The target is a TIGR02444 family protein from Hyphomicrobiales.

Target sequence: MSPLPAHPAWNFVTRLYAAPDVAPACMRLQRLYDIDVTLMLFCLWRGSVCEAPLAPHLPNLMATAATWRISAVLPIRQTRMWLKAESASDPTMEGLYQRVLTAEIECEQGELLALTQHAEALCEGISEGPFPAVMAANLSGYLHAAGIAPTEADRTDMALILTAARG

Starting nanobody binder, numbered sequentially along the chain: QVKLQESGGGLVQPGESLTLSCAVSVRSFSLFEMGWYRQAPGKQREMVASIYSPTDIYYLDSVKGRFTVSRDNTKNTVKLQMNSLKPEDTAIYYCNAEHIGLGLRRDYWGQGTQVTVSS

Folding the sequences together gives this model.
């Protein structure tokens, strides 16, 4: 059970990531461009609850996400991968592996919570969404802010993610 | 339906080589960390090698320098080149595909292929 507080953004991004074909589309973009999948899906969540465009705030959000990724998410992922190898032949290490695996997921959740603190301050008094055009603009805006000019294949993946996010 | 099918096992003499192959029928094969595990009779299963990307490769200490893991994301295959085989390498070898992220965990195993190195 996660010690972190519940947040609608986490429910949204985890449900979206689990939707058919969404994880592969996200990971193709991540591997090709080194984008932050947690932040990318957060941009879609923000368009589901906030009518204001996210683009003016992306530099700050990207810096926050980068700090979490560099300081927490990637290091604990490397530790988990090492422990998977070490614990394969040692049952006393299996429990440690599982705890670190759980902590890796919680670091991703912590990153998301940090992003919500910035977004909530930027959009108080939100109208009820979703705002599909804003969701699409936020996704495109994130890729642009990351220096990406989408190819046809990228736009196919983006459309797949957007369709899953709207349903 | 996800299937992992290992091939290439068999009976060999010490010092010989074998190549194990795993054909994987998953959507978006590149999403998965691929691994080879082995289990000898009366022993616990152990990871032999794993590969996520060309820079994320891990080996069991006792096989370093002798075994090489590789993957082909266009053919959805992972291979284990086993050189300088020893009787201690005798085991059933299993292919594994795993993904962890954003609360999602997917974990798939093959049926295994027997490798026997005669003493």
């Amino acid at each position: 059970m996660s010690p972190l507080p519940a947040h609608p953004a986490w429910n949204f991004v985890t449900r979206l990531y689990a939707a058919p074909d969404v994880a592969p589309a996200c990971m193709r973009l991540q591997r090709l461009y080194d984008i932050d999948v947690t932040l990318m899906l957060f941009c879609l969540w923000r368009g589901s609850v906030c009518e204001a465009p996210l683009a003016p705030h992306l530099p700050n959000l990207m810096a926050t996400a980068a700090t979490w990724r560099i300081s927490a998410v990637l290091p604990i992922r490397q530790t988990r991968m090492w422990l998977k190898a070490e614990s394969a032949s040692d049952p006393t290490m299996e429990g440690l592996y599982q705890r670190v695996l759980t902590a890796e997921i919680e670091c991703e959740q912590g990153e998301l919570l940090a992003l919500t603190q910035h977004a909530e301050a930027l959009c108080e008094g939100i109208s009820e969404g979703p705002f599909p055009a804003v969701m699409a603009a936020n996704l495109s805006g994130y890729l642009h802010a990351a220096g990406i000019a989408p190819t046809e294949a990228d736009r196919t993946d983006m459309a797949l993610i957007l369709t899953a996010a709207r349903g | 339906q996800v299937k992992l099918q290992e091939s290439g096992g068999g009976l060999v003499q010490p010092g010989e080589s074998l190549t194990l192959s795993c054909a994987v029928s998953v959507r978006s094969f590149s999403l998965f960390e691929m691994g080879w595990y082995r289990q000898a009779p009366g022993k616990q299963r152990e990871m032999v090698a794993s590969i996520y990307s060309p820079t994320d490769i891990y080996y069991l200490d006792s096989v370093k320098g002798r075994f090489t893991v590789s993957r082909d994301n266009t053919k959805n295959t992972v291979k284990l080149q086993m050189n300088s085989l020893k009787p201690e390498d005798t085991a059933i070898y299993y292919c594994n595909a795993e993904h962890i992220g954003l609360g999602l965990r997917r974990d798939y195993w093959g049926q295994g292929t027997q490798v026997t190195v005669s003493s």

All structures and binding effects here are computed predictions, not measurements.

## Variant 1

Q: In the binder, Leu31 in CDR1 rests on the target's Ala23, Pro24 and Met27, while Gly101 in CDR3 grazes Tyr17 and Glu108. What does L31I+G101R do?

A: It is predicted to strengthen binding and becomes the running best. Ile31 keeps only Met27. Arg101 lies against the target's Tyr17, hydrogen-bonds to Gln30 and forms a salt bridge with Glu108. These contacts plausibly outweigh the like charge of nearby Arg77, though the two changes are not separated here.

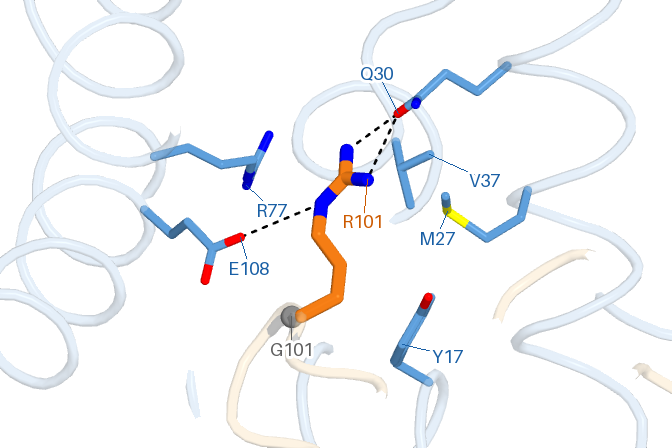
G101R, with the old side chain gray, the new one orange, and target residues including Tyr17, Gln30 and Glu108 blue. Throughout, dashed lines are the polar contacts of just the one model drawn; the discussion ignores those that don't recur across predictions.

## Variant 2

Q: In CDR3, Glu98 pairs with the target's Lys84, and Leu104 contacts its Tyr17 and Ala18. How does E98K+L104Y fare?

A: The result is a large predicted loss. No reliable binding pose emerges, so charge repulsion at Lys84 and crowding by tyrosine are only guesses.

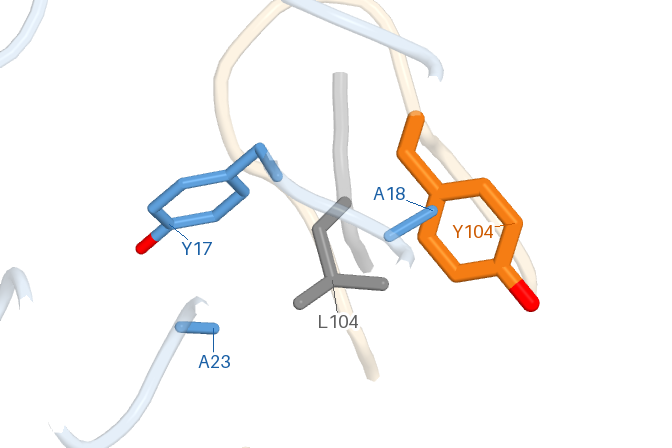
L104Y beside target Tyr17, Ala18 and Ala23.

## Variant 3

Q: Asp56 in CDR2 only brushes the target's Met81. Does D56T matter?

A: Predicted binding is essentially unchanged, and the running best stays. Threonine makes the same faint contact, suggesting little depends on this side chain.

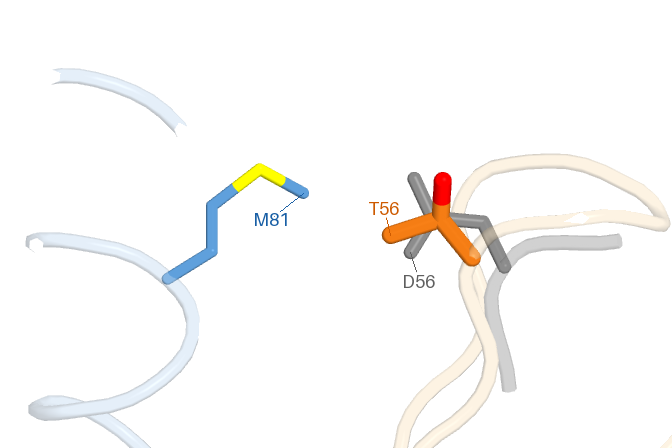
D56T near target Met81.

## Variant 4

Q: Arg27 in CDR1 forms a salt bridge with the target's Asp21, and the binder's Asp56 still skims Met81. What follows from R27N+D56E?

A: Predicted binding holds about level, so neither change is kept. Neither new residue makes a lasting target contact, which suggests the Asp21 bridge is dispensable.

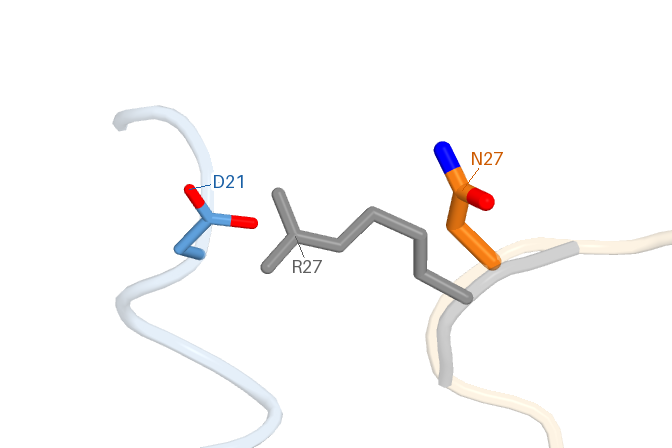
R27N near target Asp21.

## Variant 5

Q: The binder's Ile100 sits against the target's Arg80 and Leu101, and its Arg101 engages Tyr17, Gln30, Arg77 and Glu108. What about I100Y+R101I?

A: This pair is predicted to diminish binding sharply. Tyr100 retains only the target's Leu101, and Ile101 only Tyr17. Losing arginine's salt bridge and hydrogen bond is a likely cause, although the tyrosine may contribute.

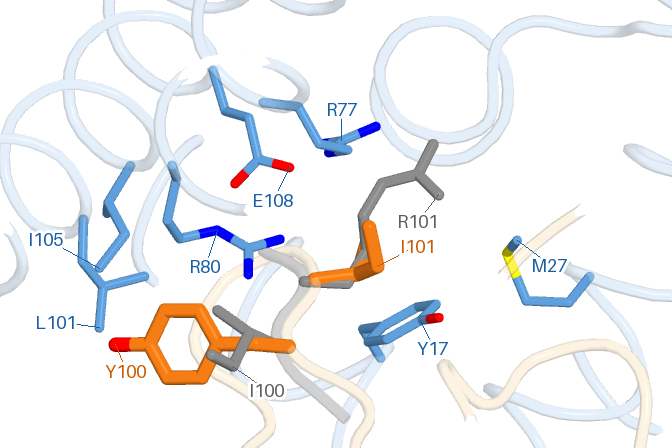
I100Y+R101I among target residues including Tyr17, Arg80, Leu101 and Glu108.

## Variant 6

Q: Phe32 in CDR1 has no persistent target contact, and Arg106 in CDR3 just reaches the target's Ala18. What does F32W+R106M bring?

A: It brings a predicted gain and a new running best. Trp32 also lacks a steady contact, and Met106 merely grazes the target's Ala23, so their own contacts do not explain it. The effect may be indirect, since the binder's Arg27 now meets Pro24 and its Ser28 moves from Pro24 to Met27.

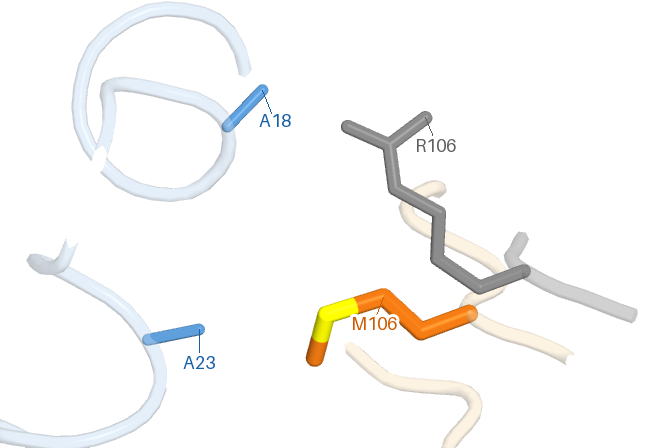
R106M near target Ala18 and Ala23.

## Variant 7

Q: The binder's Arg27 now touches the target's Pro24 and bridges to Asp157, close to the positive Arg28. Its Ser30 brushes the target's Arg31. How does R27K+S30Q compare?

A: It is predicted to weaken binding. Lys27 keeps Pro24 but pairs with Asp21, while Gln30 gains packing and a backbone hydrogen bond with the target's Arg31. The binder's Ser28 loses Met27 and its hydrogen bond to the Arg28 backbone, so CDR1 may be less well seated.

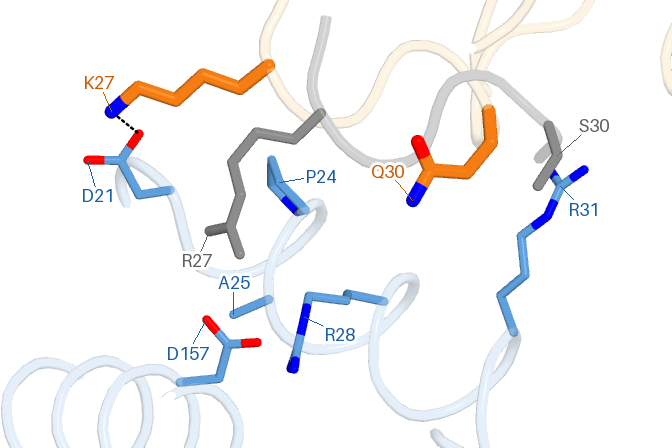
R27K+S30Q among target residues including Asp21, Pro24, Arg31 and Asp157.

## Variant 8

Q: With the binder's Arg27 on the target's Pro24 and Asp157, and its Met106 grazing Ala23, what does R27N+M106H do?

A: A large predicted loss follows. Asn27 hardly reaches the target's Asp21, His106 holds no contact, and the binder's Ser28 again lets go of Met27 and Arg28. R27N was tolerated in variant 4, so either arginine matters more in this arrangement or histidine is costly.

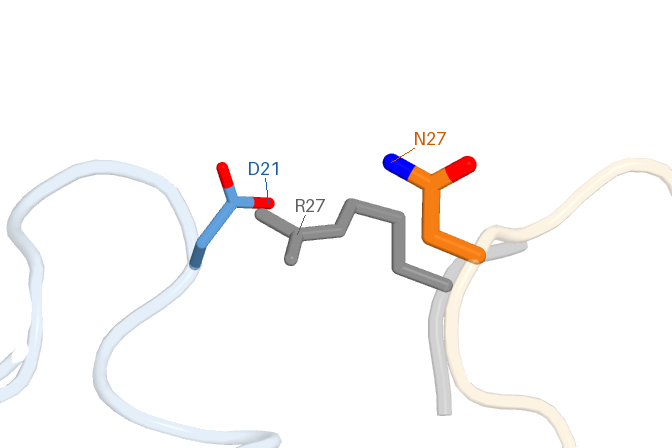
R27N near target Asp21, with the old binder overlaid on the new pose.

## Variant 9

Q: The binder's Ser28 touches the target's Met27 and hydrogen-bonds to the Arg28 backbone. Tyr58 in CDR2 covers the target's Met81, Trp82 and Ala85. What comes of S28W+Y58W?

A: Together they are predicted to weaken binding greatly. Trp28 contacts Pro24 instead, without the hydrogen bond, and Trp58 keeps only Ala85. Either ring may be too bulky for its site.

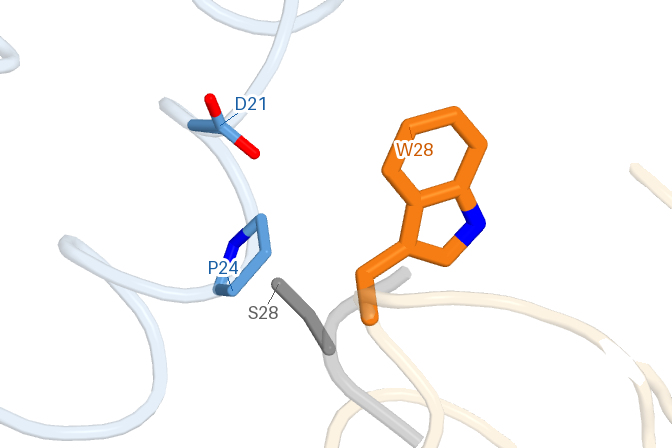
S28W near target Asp21 and Pro24, with the old binder superimposed on the new pose.

## Variant 10

Q: In the running best, Asp56 hydrogen-bonds to the target's Gln78. What is the effect of D56Q?

A: There is no appreciable predicted change, and aspartate stays. Gln56 rests against Gln78 without the hydrogen bond, again suggesting a tolerant position.

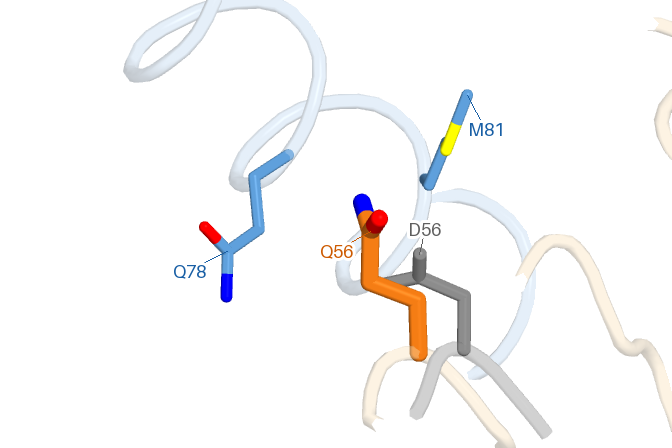
D56Q beside target Gln78 and Met81.

## Variant 11

Q: Glu33 in CDR1 forms salt bridges with the target's Arg80 and Lys84 and lies against Met81. What happens with E33D?

A: This single change produces a large predicted loss. Asp33 makes neither bridge and scarcely meets Met81, and the binder shifts. The charge is the same, so aspartate, one carbon shorter, probably lacks the reach.

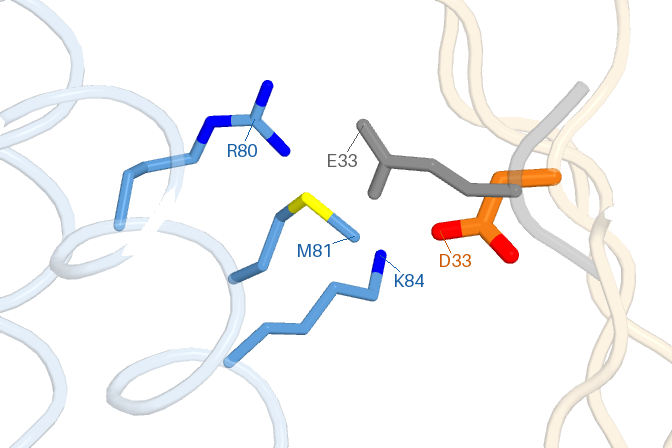
E33D with target Arg80, Met81 and Lys84.

## Variant 12

Q: Tyr52 in CDR2 leans on the target's Met81, and the binder's Ile100 on Arg80 and Leu101. How does Y52K+I100L perform?

A: It is predicted to diminish binding substantially. Leu100 keeps both partners, but Lys52 makes only glancing contact with Met81, and the binder's Arg27 loses Asp157. Trading an aromatic ring for a positive charge on this basic stretch of helix is the likelier cause, though neither change is tested alone.

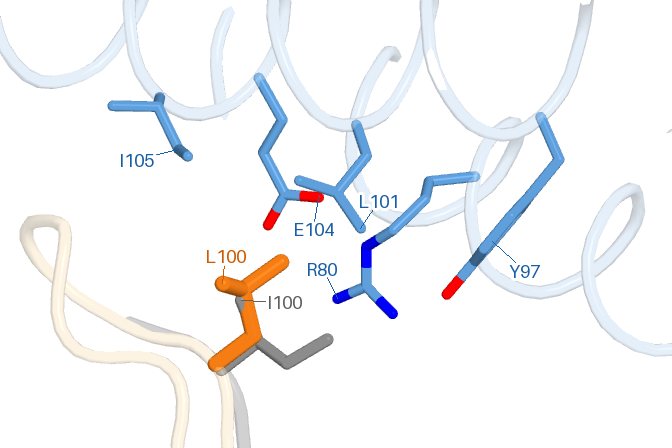
I100L among target residues including Arg80, Leu101 and Ile105.

## Variant 13

Q: The binder's Arg101 bonds with the target's Gln30 and Glu108. Its Leu102 nestles among Trp10, Val13, Tyr17, Thr38 and Glu108, with a backbone hydrogen bond to Glu108. What does R101Y+L102Y give?

A: The predicted loss is large. Tyr101 hydrogen-bonds to the target's Arg77 but gives up Gln30 and Glu108. Tyr102 keeps leucine's partners and adds Val37 and hydrogen bonds to Thr38, yet the pose shifts. The new contacts probably cannot offset the missing salt bridge or the extra bulk.

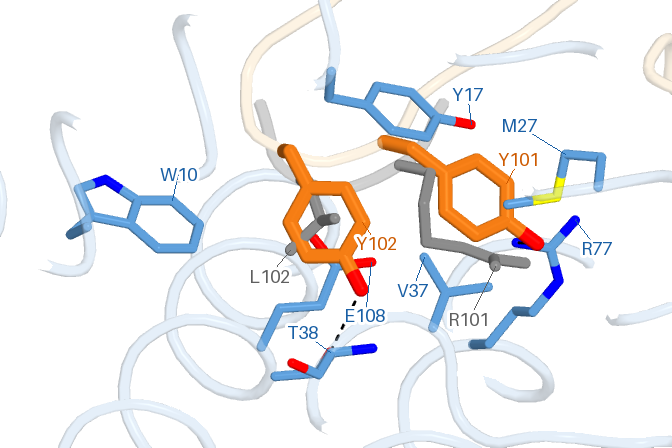
R101Y+L102Y among target residues including Trp10, Tyr17, Thr38 and Glu108.

## Variant 14

Q: The binder's Ile31 contacts the target's Met27 and Arg31. What does I31L, a return to the starting residue, do?

A: It is predicted to boost binding and becomes the running best. Leu31 keeps both partners and adds the target's Gln30, while the binder's Ser28 gains a hydrogen bond to Arg31. Leucine branches farther from the backbone, which may fit this helix better. In hindsight, G101R probably drove the predicted gain in variant 1.

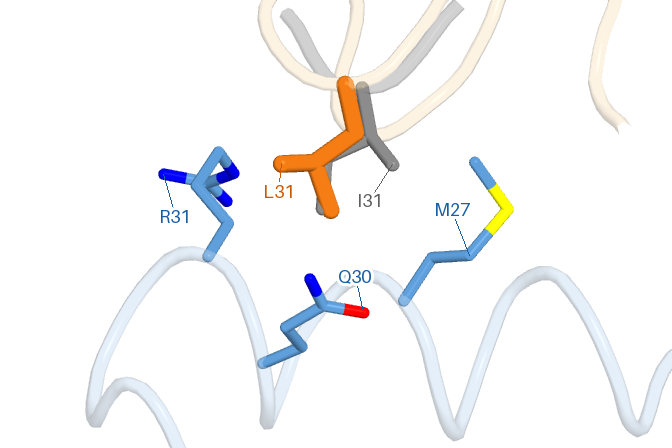
I31L against target Met27, Gln30 and Arg31.

## Variant 15

Q: The binder's Glu33 still bridges the target's Arg80 and Lys84 and touches Met81. What about E33Q?

A: Glutamine is predicted to weaken binding. It keeps Met81 but forms neither salt bridge. Alongside the larger predicted loss with aspartate, this suggests the position needs both length and negative charge.

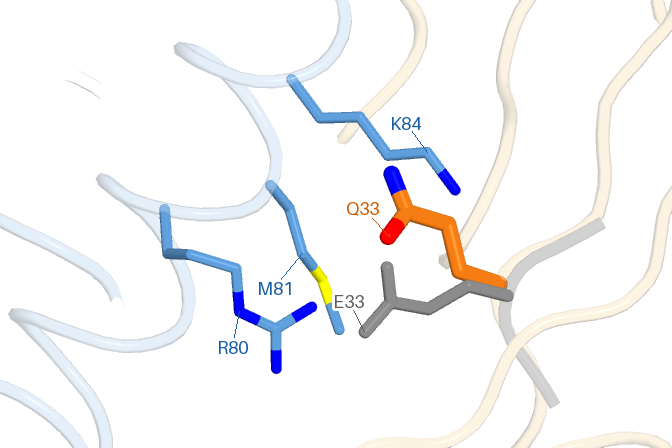
E33Q with target Arg80, Met81 and Lys84.

## The best design

Variant 14 is best overall. It differs from the start by F32W+G101R+R106M, with a large predicted gain and a confidently modelled interface.

Final sequence: QVKLQESGGGLVQPGESLTLSCAVSVRSFSLWEMGWYRQAPGKQREMVASIYSPTDIYYLDSVKGRFTVSRDNTKNTVKLQMNSLKPEDTAIYYCNAEHIRLGLRMDYWGQGTQVTVSS

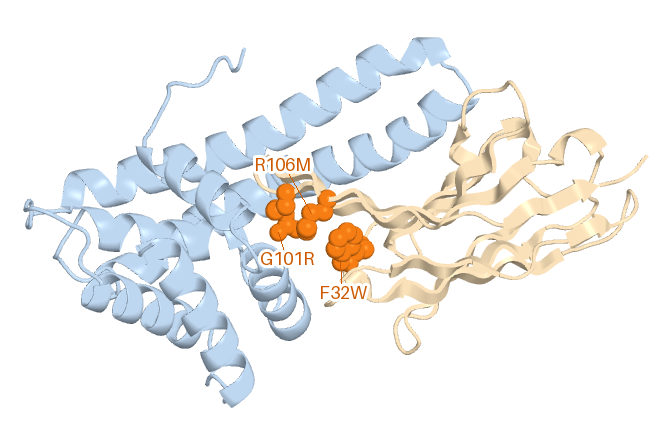
The final complex, with the target pale blue, the binder pale orange and side chains that differ from the start as orange spheres.

## What this target wants

The predictions favor glutamate at binder position 33, reaching the target's Arg80 and Lys84, with Glu98 also facing Lys84. In CDR3, they favor Arg101 for the target's Gln30 and Glu108, flanked by the aliphatic Ile100, Leu102 and Leu104.

In CDR1, they favor Arg27 toward the target's Asp157, a small Ser28, and Leu31 against Met27. In CDR2, Tyr52 and Tyr58 cover the target's Met81, while position 56 accepts several polar residues. The binder's Trp32 and Met106 are supported only as a pair.

The predictions argue most directly against shortening or neutralizing the binder's Glu33. Paired changes also caution against replacing its Arg101, placing lysine at 52 or 98, and putting larger aromatic rings where smaller side chains already fit.